# A nanobody against a RidA family protein: interface review

Target, a bacterial RidA family protein: MRVQFGDTVLLLISGTASVGPNGESLHPGDLRRQARRTFDNIKALLHSEAADWHDVVRTTVYLADMRDYDAFNEVRNAFYREETLIPFPASTCVEARLCRPDLLVEIEAMAVIPANRRA

Starting nanobody: QVQLVESGGALVQPGGSLRLSCAASGFIGSARIRRWYRQAPGKEREWVAGMRIPNGATSYEDSVKGRFTISRDDARNTVYLQMNSLKPEDTAVYYCNVDSYGEYWGQGTQVTVSS

The predicted pose of the binder on its target:
């Protein structure tokens, strides 16, 4: 969802998970691989809008099981380091029952970009 | 389109130094990140170092921090990886990568660290 205010665009990225191009769940039971795929999927969505992870200002993370938080956070920190992300987006992480039983993590994001940015 | 060409890979003794280059041609005006990855035989490709282009911030994988330095020459559209104190574990094909609203990869350059 793209919302423009003058020279600024707010990008609202819907909840994204470890899914393939045909919507199939990927890496069932593997929180670490699901988390990485989710970050990569968000990256692809950002790229389609001429944005990247450096433009993300907030994420909300939904974990099926909060006992997975440390493993999730290790993957998140590795991904953010690989993106040379400074500063990190604001984040909230909560436990939630996800829409598919084989999905362990879902992330929504907000990004801010200038309106004249071109892909 | 963006084209990336790595160079500088060689055979070097443990403890030696090597400087890799990644020259870019084509449009990279919106490049956000320049990165180095490596892939050892039988292993998955792993991230080594990155530089965020607008502000020059750098990041490194823990096993290379303090030994490797990423740098750039904007006039030549080139990034470098200075590798010091090389170990046999650093043996790999090294790839450069550009994130410019899509990822672009070079063909790789072989680094071999052996007695």
């Amino acid at each position: 969802m793209r919302v423009q205010f003058g020279d600024t665009v707010l990008l609202l990225i819907s909840g994204t998970a470890s899914v393939g191009p045909n919507g199939e769940s990927l890496h069932p039971g593997d929180l670490r691989r699901q988390a990485r795929r989710t970050f990569d999927n968000i990256k692809a969505l950002l790229h389609s809008e001429a944005a990247d992870w450096h433009d993300v200002v907030r994420t909300t993370v939904y974990l099926a099981d909060m006992r997975d938080y440390d493993a999730f956070n290790e993957v998140r920190n590795a991904f953010y380091r690989e993106e040379t992300l400074i500063p990190f987006p604001a984040s909230t992480c909560v436990e939630a029952r996800l829409c598919r039983p084989d999905l362990l993590v879902e992330i929504e994001a907000m990004a801010v970009i200038p309106a004249n940015r071109r892909a | 389109q963006v084209q990336l060409v790595e160079s500088g890979g060689a055979l070097v003794q443990p403890g030696g130094s090597l400087r890799l280059s990644c020259a870019a041609s084509g449009f990279i005006g919106s490049a956000r990140i320049r990165r180095w990855y490596r892939q050892a035989p039988g292993k998955e490709r792993e991230w080594v170092a990155g530089m965020r282009i607008p502000n020059g911030a750098t990041s490194y994988e823990d096993s290379v921090k303090g030994r490797f330095t990423i740098s750039r020459d904007d006039a030549r559209n080139t990034v470098y990886l200075q590798m010091n104190s090389l170990k046999p574990e650093d043996t790999a094909v090294y790839y450069c990568n550009v994130d410019s609203y899509g990822e672009y990869w070079g063909q790789g350059t072989q680094v071999t660290v052996s007695s």

The target site includes helical residues Lys43, His47, His54, Asp55 and Arg81 to Glu83, with loop residues Ala50 to Asp52, Thr84, Ile86 and Arg117 to Ala119. The nanobody meets it with its three binding loops (CDR1 to CDR3) and part of its framework.

Target residues are always labelled as such; all others belong to the binder, numbered sequentially rather than by an antibody scheme. Every structure and outcome here is computed, with nothing measured in a lab. Each design is built on, and compared with, the best design so far.

## CDR1, CDR3 and the charged helices

Ile33Tyr/Asp99Ser/Gly102Leu/Glu103Phe sends predicted binding sharply down. In the starting design, Asp99 and Glu103 form salt bridges with target Lys43, and Ile33 rests against target His54 and Glu83. The variant has no reliable pose, so losing the acids is only a plausible cause.

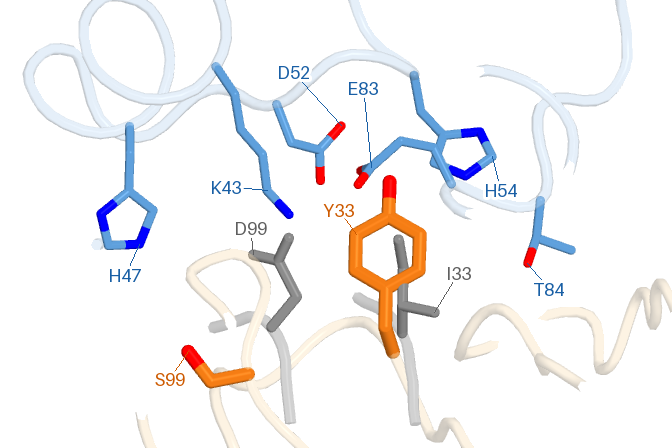
Ile33Tyr/Asp99Ser, with old side chains gray, new ones orange, and target residues, including Lys43, His54 and Glu83, blue. The close-ups each come from a single predicted structure, whose polar contacts are dashed; some don't hold up in repeat predictions, and the text doesn't count them.

With Tyr101Asp/Gly102Thr, predicted affinity is about unchanged, and the swaps are not kept. Position 101 gives up its packing against target Ala50 and Ala51 and its hydrogen bond to target Arg117. A new salt bridge from Arg52 to target Asp52 may compensate.

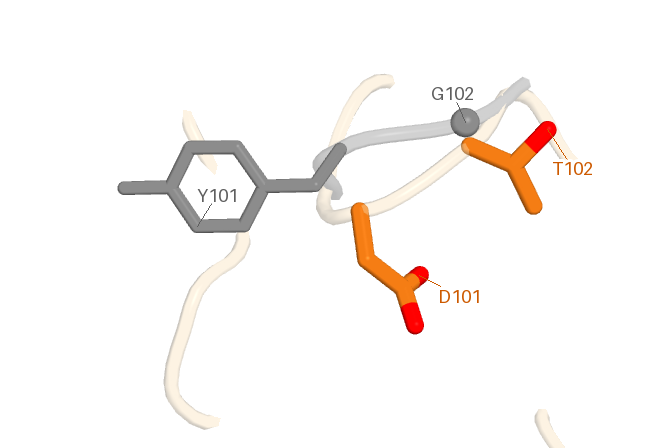
Tyr101Asp/Gly102Thr, with the old binder laid onto the new pose.

Arg35Thr/Asp99Gly is expected to leave the binder holding far less tightly. It removes the salt bridges from Arg35 to target Glu83 and from Asp99 to target Lys43. No dependable pose emerges, suggesting that this charge pairing helps position the binder.

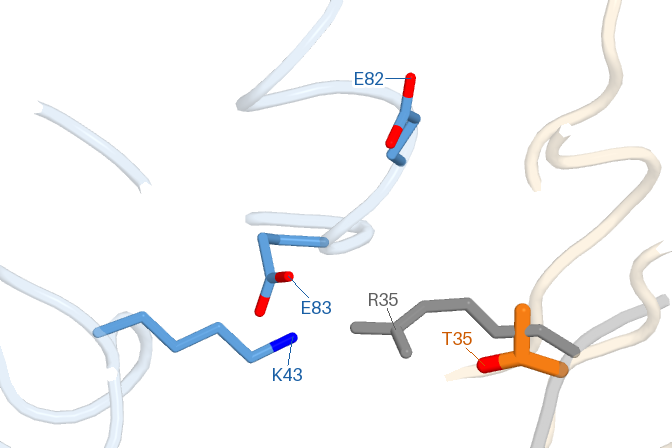
Arg35Thr beside target Lys43, Glu82 and Glu83.

The Ala57Ile/Asp99Tyr variant is predicted to bind far less tightly. Ala57 only grazes target Thr84 and Ile86, whereas tyrosine at 99 replaces a salt-bridging acid with a bulky neutral ring. That swap is the likelier cause, though the variant cannot be placed with confidence.

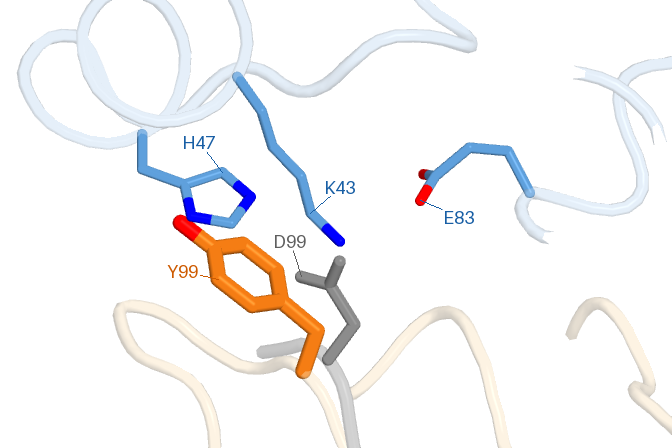
Asp99Tyr laid onto the earlier design's pose, near target Lys43, His47 and Glu83.

Arg32Lys/Ser59Asn/Asp99Pro/Tyr101His badly hurts computed binding. The original side chains pair with target Asp52 and Lys43 and hydrogen-bond to target Thr84 and Arg117. With all of these altered and the pose uncertain, no single swap can be blamed.

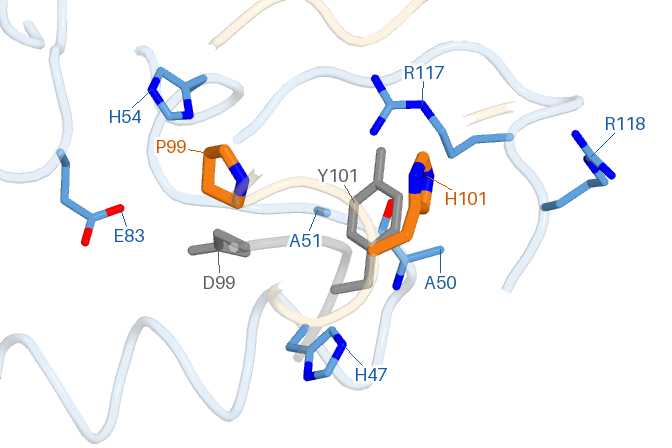
Asp99Pro/Tyr101His near target His47, Ala50, Glu83 and Arg117.

Ser30Leu/Ile33Leu/Arg34Val/Glu103Asp yields a binder predicted to be roughly equivalent, and is set aside. Leu33 still touches target Glu83 but leaves target His54, while the shorter Asp103 scarcely reaches target Lys43. The Glu103 salt bridge therefore looks dispensable here. Positions 30 and 34 make no lasting contact before or after.

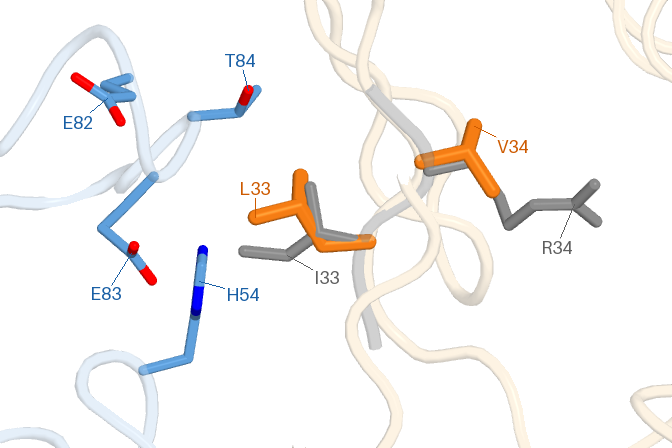
Ile33Leu/Arg34Val near target His54, Glu82 and Glu83.

For Arg32Gly/Asp99Tyr, the call is a steep fall in predicted binding. The side chains bridging to target Asp52 and Lys43 are both gone, and no trustworthy pose remains, again hinting that complementary charges matter.

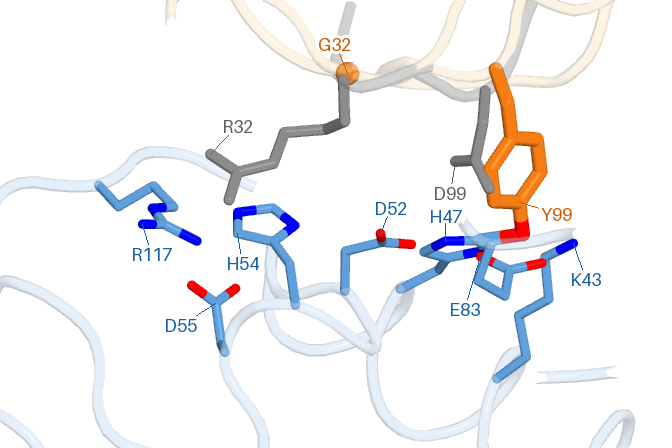
Arg32Gly/Asp99Tyr near target Lys43, Asp52 and Asp55.

## CDR3 and the target loops

With Tyr101Phe/Gly102Arg, predicted affinity improves, making this the best design so far. Phe101 lacks the hydroxyl that bonded to target Arg117, but its packing extends from target Ala50 and Ala51 to target Asp52, Arg117 and Ala119. Arg102, like the glycine, only brushes target His47. The broader ring contact probably explains the gain, although neither swap is tested alone.

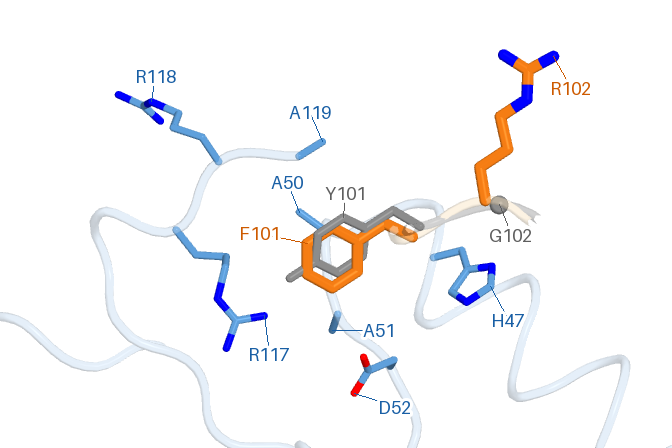
Tyr101Phe/Gly102Arg near target His47, Ala50, Ala51, Asp52 and Arg117.

## The target stretch from Arg81 to Ile86

Arg35Thr/Ser59Thr is expected to loosen binding. Thr59 preserves the serine's hydrogen bonds to target Thr84 and the target Arg81 backbone. Thr35, however, loses the arginine's links to target Glu82 and Glu83, and Tyr37 loses its hydrogen bond to target Glu82. These losses seem the likelier cause.

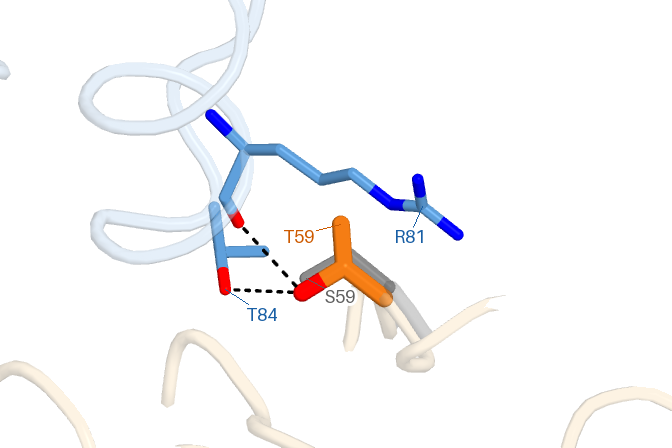
Ser59Thr beside target Arg81 and Thr84.

The Ile33Tyr/Arg35Gln/Arg52Gln/Arg102Lys variant is modelled as binding far less tightly, with no settled pose. Neutral glutamine cannot reproduce the Arg35 salt bridge to target Glu83, and may fall short of the target Ile86 backbone that Arg52 reaches. Tyrosine could also crowd position 33.

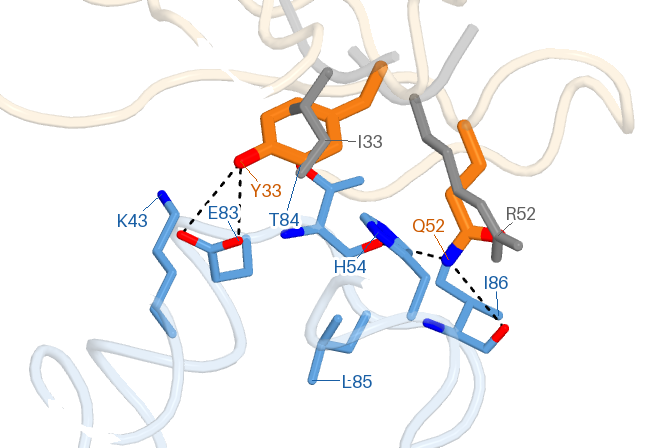
Ile33Tyr/Arg52Gln near target His54, Glu83, Thr84 and Ile86.

Ser59Asp/Asp99Ser severely hurts predicted binding and leaves the pose unresolved. It removes the acid that pairs with target Lys43 and now also hydrogen-bonds to target His47. It also puts a charge where serine bonded to target Arg81 and Thr84. Either could contribute.

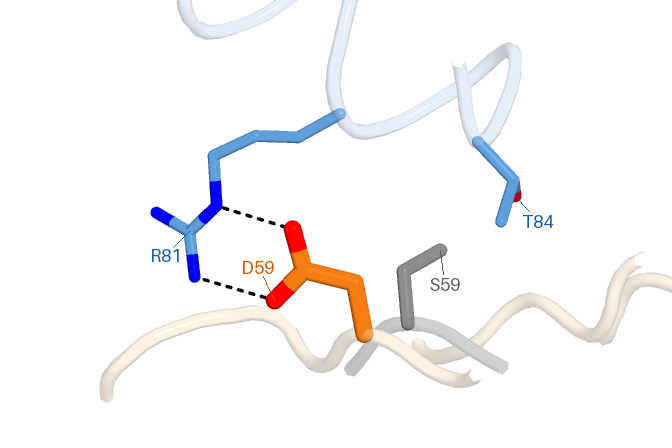
Ser59Asp beside target Arg81 and Thr84.

## CDR2 and the surroundings of position 101

Phe27Tyr/Ile33Leu/Arg52Ala/Phe101Arg yields a binder predicted to be looser. Ala52 loses the hydrogen bond to the target Ile86 backbone. Arg101 lies against target His47 and Ala119, abandoning target Ala50 to Asp52, and Glu103 no longer pairs with target Lys43. The cost may be shared among these losses.

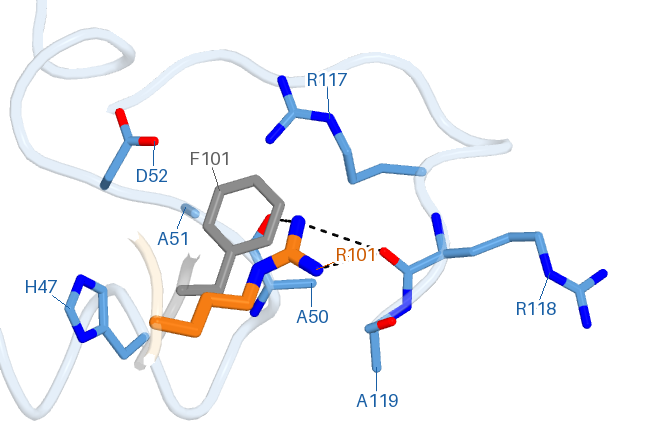
Phe101Arg near target His47, Ala50, Asp52 and Ala119.

For Ser59Arg/Phe101Met, predicted binding is far down. Arg59 trades the serine's hydrogen bonds for one to the target Leu85 backbone. Met101 contacts target His47 and Ala119 but leaves target Ala50 to Asp52, suggesting that a flexible hydrophobic chain is a poor substitute for the ring.

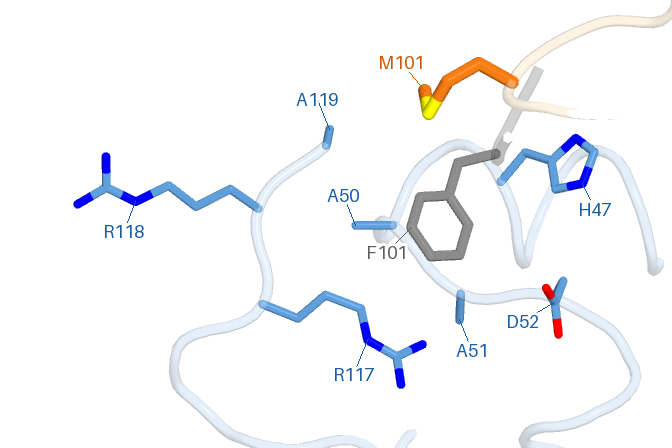
Phe101Met near target His47, Ala50, Ala51 and Ala119.

With Ser100Ala/Phe101Gly, computed affinity is greatly diminished. Position 100 has no stable contact in either form. Gly101 offers only a backbone hydrogen bond to target His47, so the lost ring packing is the probable cause.

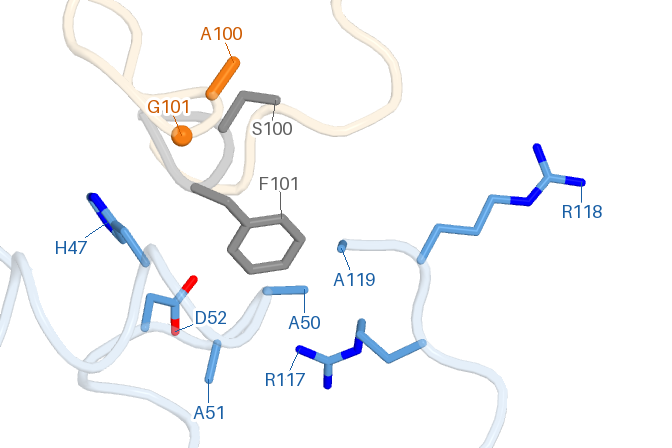
Ser100Ala/Phe101Gly near target His47, Ala50, Ala51 and Arg117.

Ser30Leu/Ala57Asp is expected to tighten binding, and both swaps are carried forward. Asp57 settles against target Ile86, which alanine only skimmed. Position 30, previously out of contact, now lightly touches target Ala119, and the Phe101 backbone gains a hydrogen bond to target His47. These modest changes do not show which swap matters more.

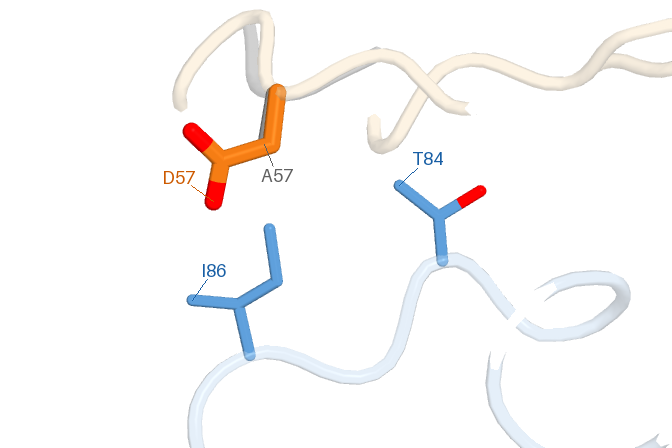
Ala57Asp beside target Thr84 and Ile86.

The Ser59Tyr/Phe101Thr variant is predicted to bind far less tightly and has no convincing placement. Tyrosine may be too large for the serine's spot by target Arg81 and Thr84, and threonine too small to span target Ala50 and Ala119 as the ring does.

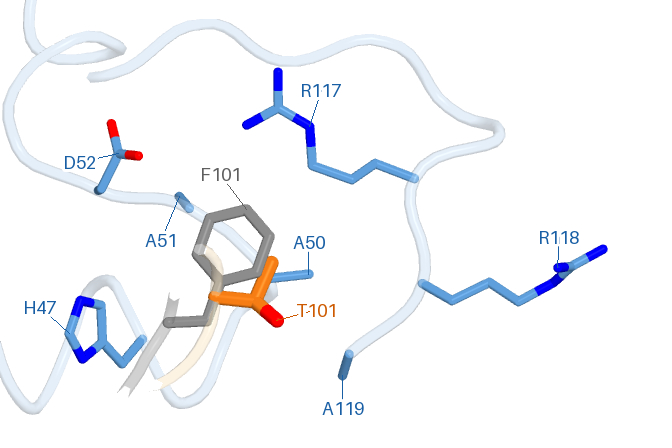
Phe101Thr near target His47, Ala50, Asp52 and Ala119.

## CDR1 and the interface rim

Ala31Ile/Ile33Leu/Pro54Asp/Ser100Ala helps predicted binding and is kept. Ile33 by now touches only target Glu83, while Leu33 also reaches target His54. The other swapped positions make no steady contact, and Phe101 loses its backbone bond to target His47. Because Ile33Leu also appears in unchanged and weaker designs, the contacts do not fully explain the gain.

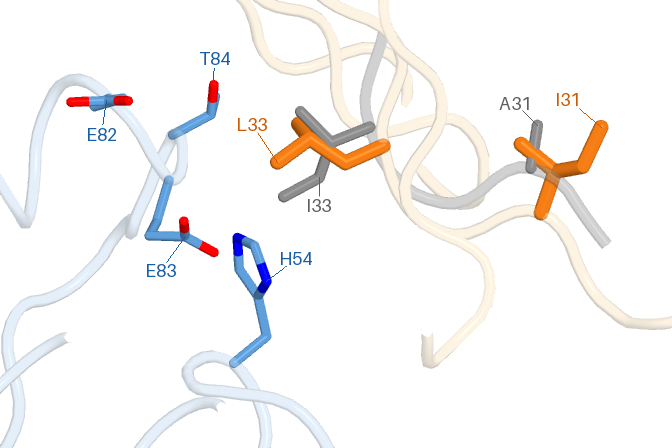
Ala31Ile/Ile33Leu near target His54, Glu82 and Glu83.

## The whole interface

The best design overall carries Ser30Leu/Ala31Ile/Ile33Leu/Pro54Asp/Ala57Asp/Ser100Ala/Tyr101Phe/Gly102Arg. It has a confidently modelled interface and is predicted to bind far better than the start.

Its sequence: QVQLVESGGALVQPGGSLRLSCAASGFIGLIRLRRWYRQAPGKEREWVAGMRIDNGDTSYEDSVKGRFTISRDDARNTVYLQMNSLKPEDTAVYYCNVDAFREYWGQGTQVTVSS

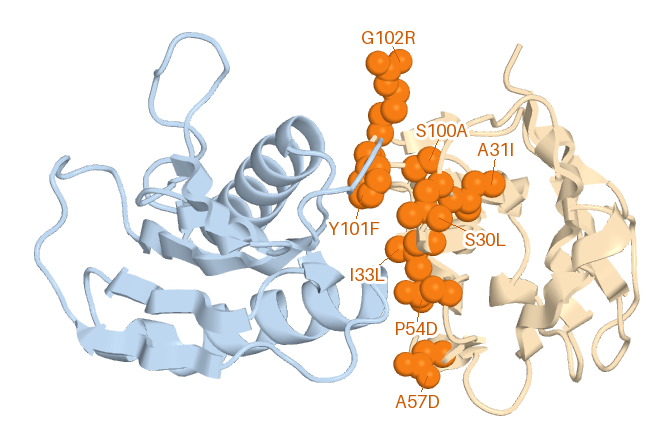
The final complex, with the target pale blue, the binder pale orange and side chains that differ from the start as orange spheres.

The predictions favor a binder that complements this site's mixed charges: Asp99 facing target Lys43, Arg35 facing target Glu83, and Arg32 facing target Asp52 and Asp55. Every design that replaces Asp99 loses its pose, although each includes other swaps. Framework residues Tyr37, Trp47 and Asp62 engage target Arg81 and Glu82 but are never varied.

Around these, the predictions favor phenylalanine at 101, leucine or isoleucine at 33, arginine at 52 against target His54, and a small hydroxyl side chain at 59. Asp57 beside target Ile86 is favored together with Leu30. They argue against removing the charge at 35 or 99, adding bulk at 33, placing large or charged residues at 59, and giving up the Phe101 ring.